Side-chain substitutions in a nanobody against a DUF4258 protein

The target is a DUF4258 domain-containing protein from Cyanophyceae.

Target sequence: MSKVDFIISNHAAIEINRRNIRIEDIQQVLNSPQQIISARPGRKIYQSIVDMGGKQYLLRLIVDEENPPVLVTVYRTSKVQKYWR

Starting nanobody, numbered sequentially along the chain: ELQLVESGGGLVQAGGSLTVSCAASGRGFSDYQVGWSRQAPGKERELVAVIDDEGIILYADTVKGRFTISRDNAKNTLYLQMNSLKPEDTAMYYCAAGRLEGKRYAYWGQGTQVTVSG

The two are predicted to dock like this:
Amino acid sequence: MSKVDFIISNHAAIEINRRNIRIEDIQQVLNSPQQIISARPGRKIYQSIVDMGGKQYLLRLIVDEENPPVLVTVYRTSKVQKYWR
Amino acid sequence: ELQLVESGGGLVQAGGSLTVSCAASGRGFSDYQVGWSRQAPGKERELVAVIDDEGIILYADTVKGRFTISRDNAKNTLYLQMNSLKPEDTAMYYCAAGRLEGKRYAYWGQGTQVTVSG
């Protein structure tokens, strides 16, 4: 059984499509994040280093910890060390 | 409360097509994000496609261009049209629904098996 059954907000869906982020990578980070960082009560950032097209990026998922969790938005950045804890 | 029942699975040869359906019973189907996930033996469940309450659609890269998700809110039914099927599409296909507003719940069906030979 998958670790995470989640809802994708309308904003996140638009961003995933616009940025051409693979859903497979999003699901991998939600299921097995390398780091989870608290943004505020009830909101976490799930993040992992992911290989995309032969380069490494930090994929950051902003998640509201509801039941089920809600993916609020997502982005990737090559500036890994700026956000890595 | 929403109850979900998948149907339409079966055995199909590689290159073939198949449509699976998900019938929903209960209130408020049109308010739900609905979608398809699949799970092959020994693998984690993976998201295949999602259509939200406003009609925004997402597909996994592995199915883009081959699969089409659609919903009929008047009939409380979700569809997945699968074309150009490959053996790696073999899996149990699950319908799921999640609510974005108000009290949030997730509902799952029991699944329908799709087997692609060849």

All structures and effects on binding described here are computed, and none has been measured.

What happens when Leu100 in the binder's CDR3, which rests against the target's Ile7 and Ser9, loses its side chain through Leu100Gly? Predicted binding is far weaker, and the starting design remains the reference, the best design so far. The variant cannot be placed reliably on the target. Glycine probably gives up useful nonpolar surface while also making the loop more flexible.

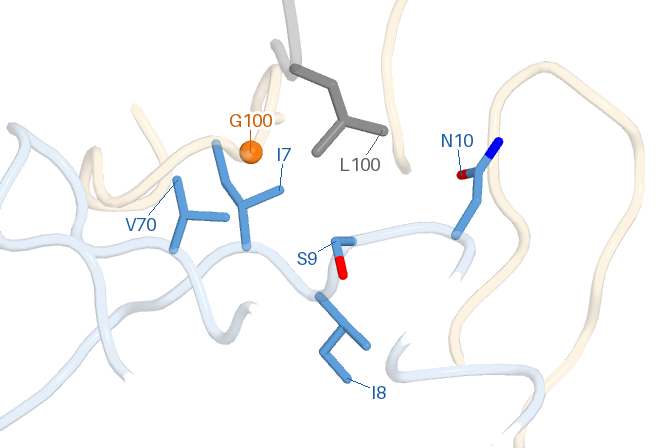
Leu100Gly laid onto the reference pose, with the old side chain in gray, the new residue in orange and target residues Ile7, Ser9 and Val70 in blue. Only one of the repeated predictions is pictured each time, with dashes for its possible hydrogen bonds; the discussion ignores those that don't recur across predictions.

Ile56 in the binder's CDR2 lies against Asn10 and Ile14 of a target helix, so how does Ile56Tyr fare? The substitution is predicted to destabilize the complex greatly and is dropped. No dependable structure emerges, but a long aromatic side chain may fit poorly where a compact, branched one meets the helix.

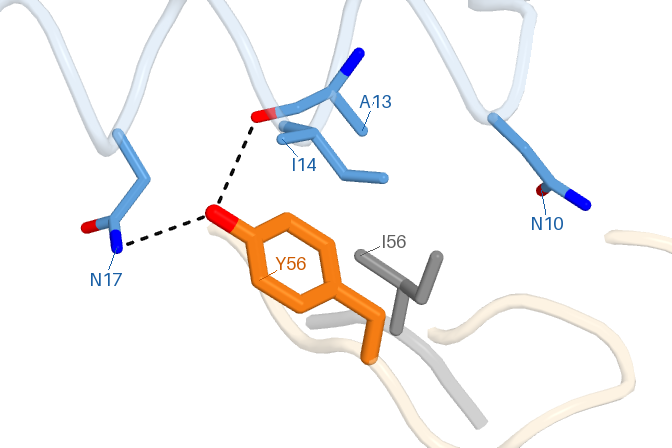
Ile56Tyr beside the target's Asn10, Ala13, Ile14 and Asn17.

What does Tyr105Ala do to CDR3, where the tyrosine only grazes the target's Asn67 and Pro68? It is predicted to strengthen binding greatly, and this variant becomes the reference. Alanine itself just brushes the target's Ile7 and Pro68, but its neighbors engage more fully. The binder's Leu100 reaches the target's Val70, and its Arg104 meets the target's Asn67 and hydrogen-bonds to the Pro68 backbone, although its Glu54 loses a hydrogen bond to the target's Asn10. Removing the ring seems to let CDR3 settle closer.

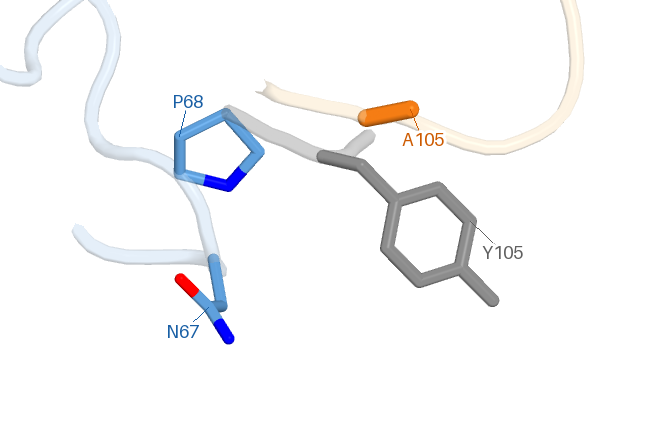
Tyr105Ala near the target's Asn67 and Pro68.

The binder's Arg104 now forms salt bridges with the target's Asp64 and Glu66, lies along Glu66, Asn67, Pro68 and Val70, and hydrogen-bonds to the Pro68 backbone. What follows from Arg104Ser? The variant is far inferior by the score, so arginine stays. Serine still touches Glu66 and hydrogen-bonds to it and to the backbone of Asn67 and Pro68, but the salt bridges disappear. Farther away, the binder's Arg45 and Trp108 lose the target's Val4, and its Ile56 loses Ala13 of the target helix. Short, neutral hydrogen bonding apparently cannot replace arginine's charge and reach at this acidic patch.

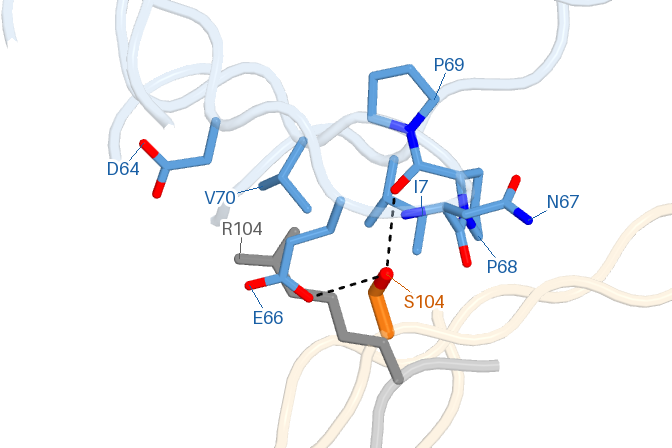
Arg104Ser with the target's Asp64, Glu66, Asn67, Pro68 and Val70.

How does the complex respond to Arg99Val, at a CDR3 position that makes only glancing contact with the target's Ile7? Predicted binding is much weaker, and the substitution is set aside. The binding geometry becomes uncertain, and the old contact is too slight to explain the loss. Arg99 may support the loop's shape or contribute through its charge.

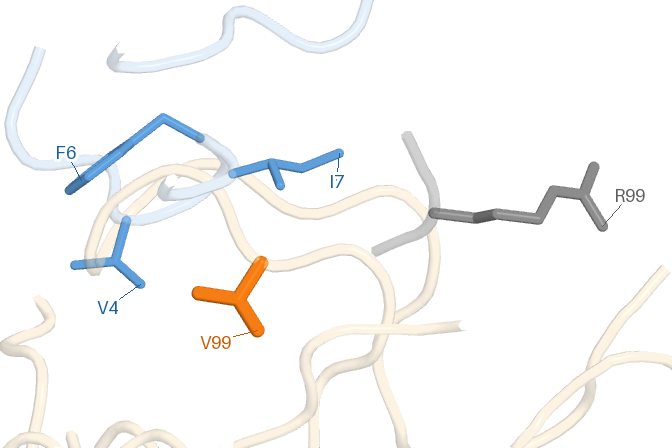
Arg99Val laid onto the reference pose, near the target's Val4, Phe6 and Ile7.

Next door, the binder's Gly98 also just skims the target's Ile7, so what comes of adding a methyl group with Gly98Ala? This is predicted to weaken binding, and glycine is kept. Alanine does sit against Ile7, but the binder's Arg104 loses contact with the target's Asn67. The methyl group may shift the loop, making a local contact at the expense of the overall fit.

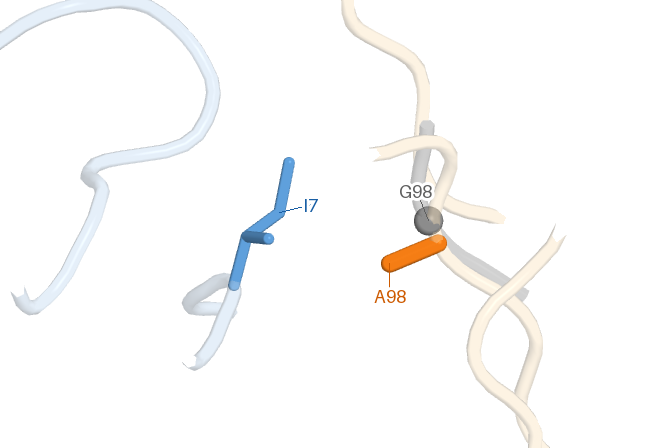
Gly98Ala next to the target's Ile7.

What if the binder's Arg99, with its faint touch on the target's Ile7, becomes aromatic through Arg99Tyr? The change is predicted to destabilize the complex severely, and the reference stands. Again there is no trustworthy arrangement to inspect. Since both a small branched residue and a large ring fare badly, the position probably depends on arginine's charge or flexible length more than on bulk.

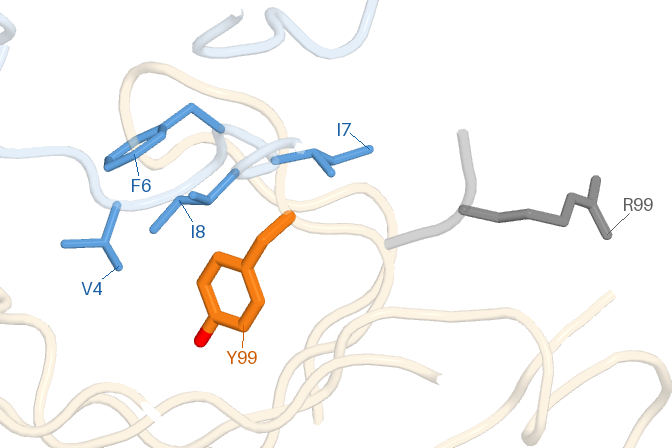
Arg99Tyr laid onto the reference pose, with the target's Val4, Phe6, Ile7 and Ile8.

Gln33 in the binder's CDR1 touches the target's Ile8 and hydrogen-bonds to its backbone. What is the effect of Gln33Trp? By the score this variant is far inferior, and glutamine remains. How it would sit on the target is unresolved. A backbone hydrogen bond needs the proper distance and angle, which the bulky indole probably cannot reproduce in the space of a slender amide.

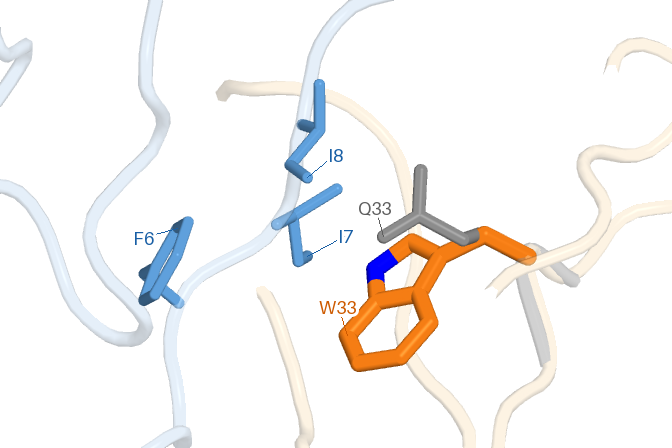
Gln33Trp laid onto the reference pose, beside the target's Phe6, Ile7 and Ile8.

How does Arg104Tyr fare, putting a ring where the binder's arginine pairs with the target's Asp64 and Glu66 and runs along the adjoining loop? Predicted binding is far weaker, so the substitution is discarded. Tyrosine keeps contact with Glu66 and Val70 but forms neither the salt bridges nor the bond to the Pro68 backbone. The binder's Leu100 and Trp108 also part from the target's Val70 and Val4, respectively. Size without positive charge appears insufficient here.

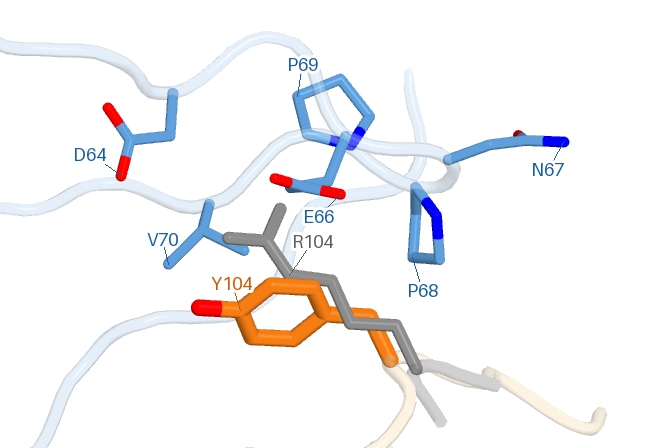
Arg104Tyr among the target's Asp64, Glu66, Asn67, Pro68 and Val70.

The binder's Leu100 contacts the target's Ile7, Ser9 and Val70 in the reference, so what does enlarging it with Leu100Trp do? Predicted binding is about the same, and leucine is retained. Tryptophan covers the same target residues, while the binder's Arg45 loses the target's Val4. Taken with the glycine variant, this suggests that the position needs a substantial hydrophobic side chain but gains nothing from extra size.

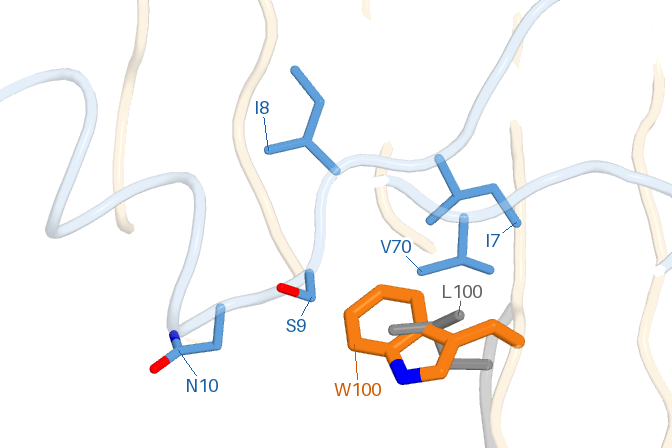
Leu100Trp with the target's Ile7, Ser9 and Val70.

What happens when Arg104Ala trims the binder's partner for the target's Asp64 and Glu66 to a methyl group? It is predicted to weaken binding greatly and is not carried forward. Alanine scarcely reaches the target's Ile7, Glu66, Asn67 and Pro68, and a restored hydrogen bond from the binder's Glu54 to the target's Asn10 does not compensate. Serine, tyrosine and alanine all lack the salt bridges, which points to charge pairing as the likely requirement.

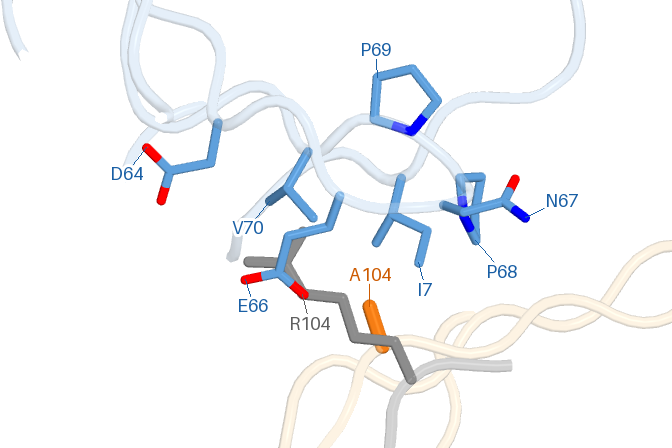
Arg104Ala with the target's Ile7, Asp64, Glu66, Asn67 and Pro68.

In the reference, the binder's Ile56 nestles against the target's Ala13 and Ile14. How does the unbranched side chain of Ile56Met compare? The variant is inferior by the score, and isoleucine stays. Methionine makes only light contact with Asn10, Ala13, Ile14 and Asn17 on the target helix. Hydrophobicity alone seems not to suffice, perhaps because a long, flexible chain fits this surface less snugly.

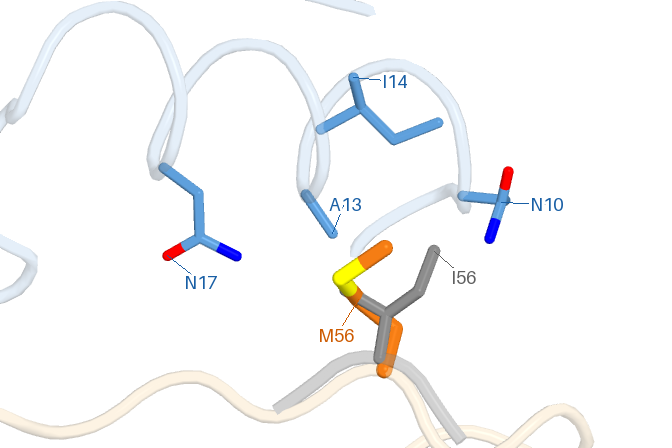
Ile56Met alongside the target's Asn10, Ala13, Ile14 and Asn17.

And what of Ile56Val, which shortens the same binder side chain where it meets the target's Ala13 and Ile14? Predicted binding is essentially unchanged, so the reference holds. Valine keeps Ala13 but gives up Ile14, and the binder's Glu54 regains its hydrogen bond to the target's Asn10. Valine and isoleucine both branch close to the backbone, unlike methionine and tyrosine, and that compact shape may be what suits the helix.

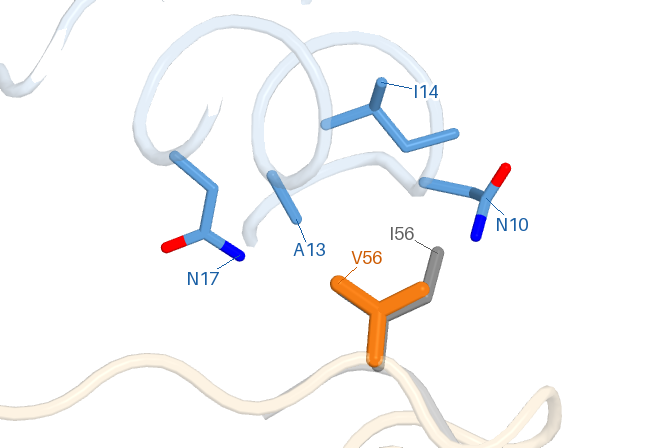
Ile56Val alongside the target's Asn10, Ala13, Ile14 and Asn17.

Asp52 in the binder's CDR2 hydrogen-bonds to the target's Asn10, so what results from Asp52Thr? The substitution is predicted to stabilize the complex greatly, and it joins Tyr105Ala in the new reference. Threonine keeps the hydrogen bond, the binder's Ile56 gains contact with Asn10, and its Leu100 loses the target's Ile7. These small shifts do not fully explain so large an effect. One possibility is that a neutral hydroxyl costs less to remove from water than a charged carboxylate does.

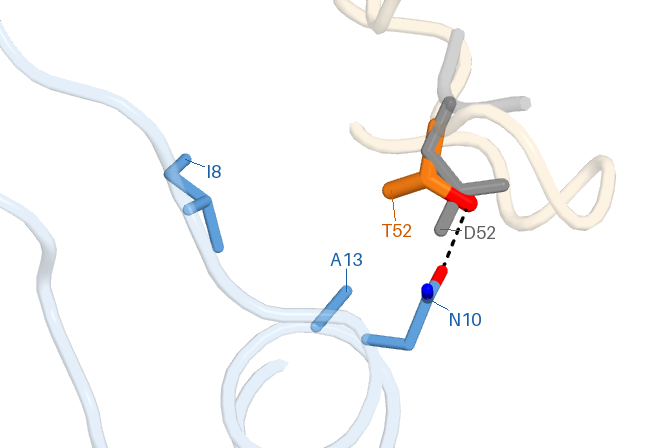
Asp52Thr near the target's Ile8, Asn10 and Ala13.

What does Glu54Gln do, removing a nearby binder charge from a side chain that now leans on the target's Asn10? The variant is about level by the score, and glutamate is kept. Glutamine meets Asn10 in the same way, suggesting that charge matters little at this position.

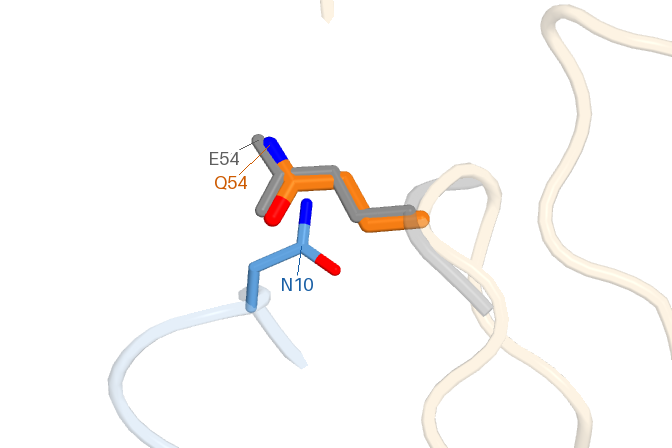
Glu54Gln beside the target's Asn10.

Leu58 in the binder's CDR2 sits in a hydrophobic patch formed by the target's Ile8, Ala13, Ile16 and Ile23. What happens when Leu58Ile moves its branch point? Predicted binding hardly changes, and leucine remains. Isoleucine reaches the same residues, while the binder's Leu47 gains the target's Phe6 and its Ala60 loses the target's Ile23. The patch appears to accept either shape at this size.

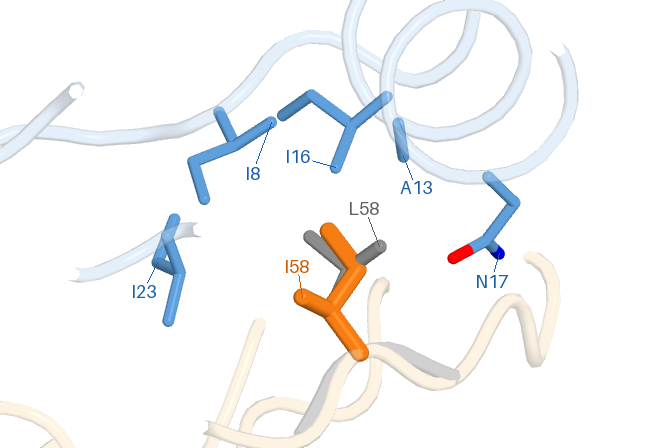
Leu58Ile among the target's Ile8, Ala13, Ile16 and Ile23.

The best design overall carries Asp52Thr and Tyr105Ala. Its predicted binding is far stronger than that of the starting nanobody, and its interface is modelled with confidence.

Final sequence: ELQLVESGGGLVQAGGSLTVSCAASGRGFSDYQVGWSRQAPGKERELVAVITDEGIILYADTVKGRFTISRDNAKNTLYLQMNSLKPEDTAMYYCAAGRLEGKRAAYWGQGTQVTVSG

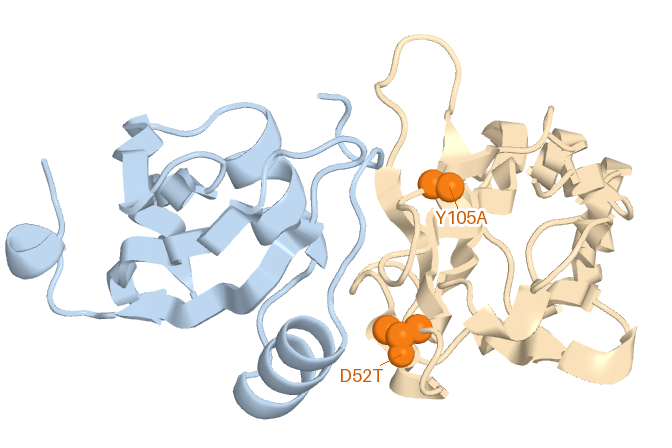
The whole final complex, with the target in pale blue, the binder in pale orange and the side chains of Thr52 and Ala105 as orange spheres.

Against this target, the predictions favor a CDR3 with arginine at 104 to pair with the target's Asp64 and Glu66, and leucine or tryptophan at 100 to cover its Ser9 and Val70. They also favor the binder's Gly98, Arg99 and a small residue at 105, positions that matter despite little direct contact. Along the target's Ile8 and the helix that follows, they favor a binder with glutamine at 33 for the backbone hydrogen bond, neutral threonine at 52, isoleucine or valine at 56, and leucine or isoleucine at 58, while 54 accepts glutamate or glutamine. The modelled interface also draws on framework residues that no variant tests, including salt bridges from the binder's Glu44 and Asp61 to the target's Lys3 and Arg22, and the binder's Leu47 against the target's Val4 and Ile23.

The predictions disfavor neutral residues at binder position 104, glycine at 100, valine or tyrosine at 99, alanine at 98, tryptophan at 33, and long or aromatic side chains at 56, as well as a return to aspartate at 52 or tyrosine at 105.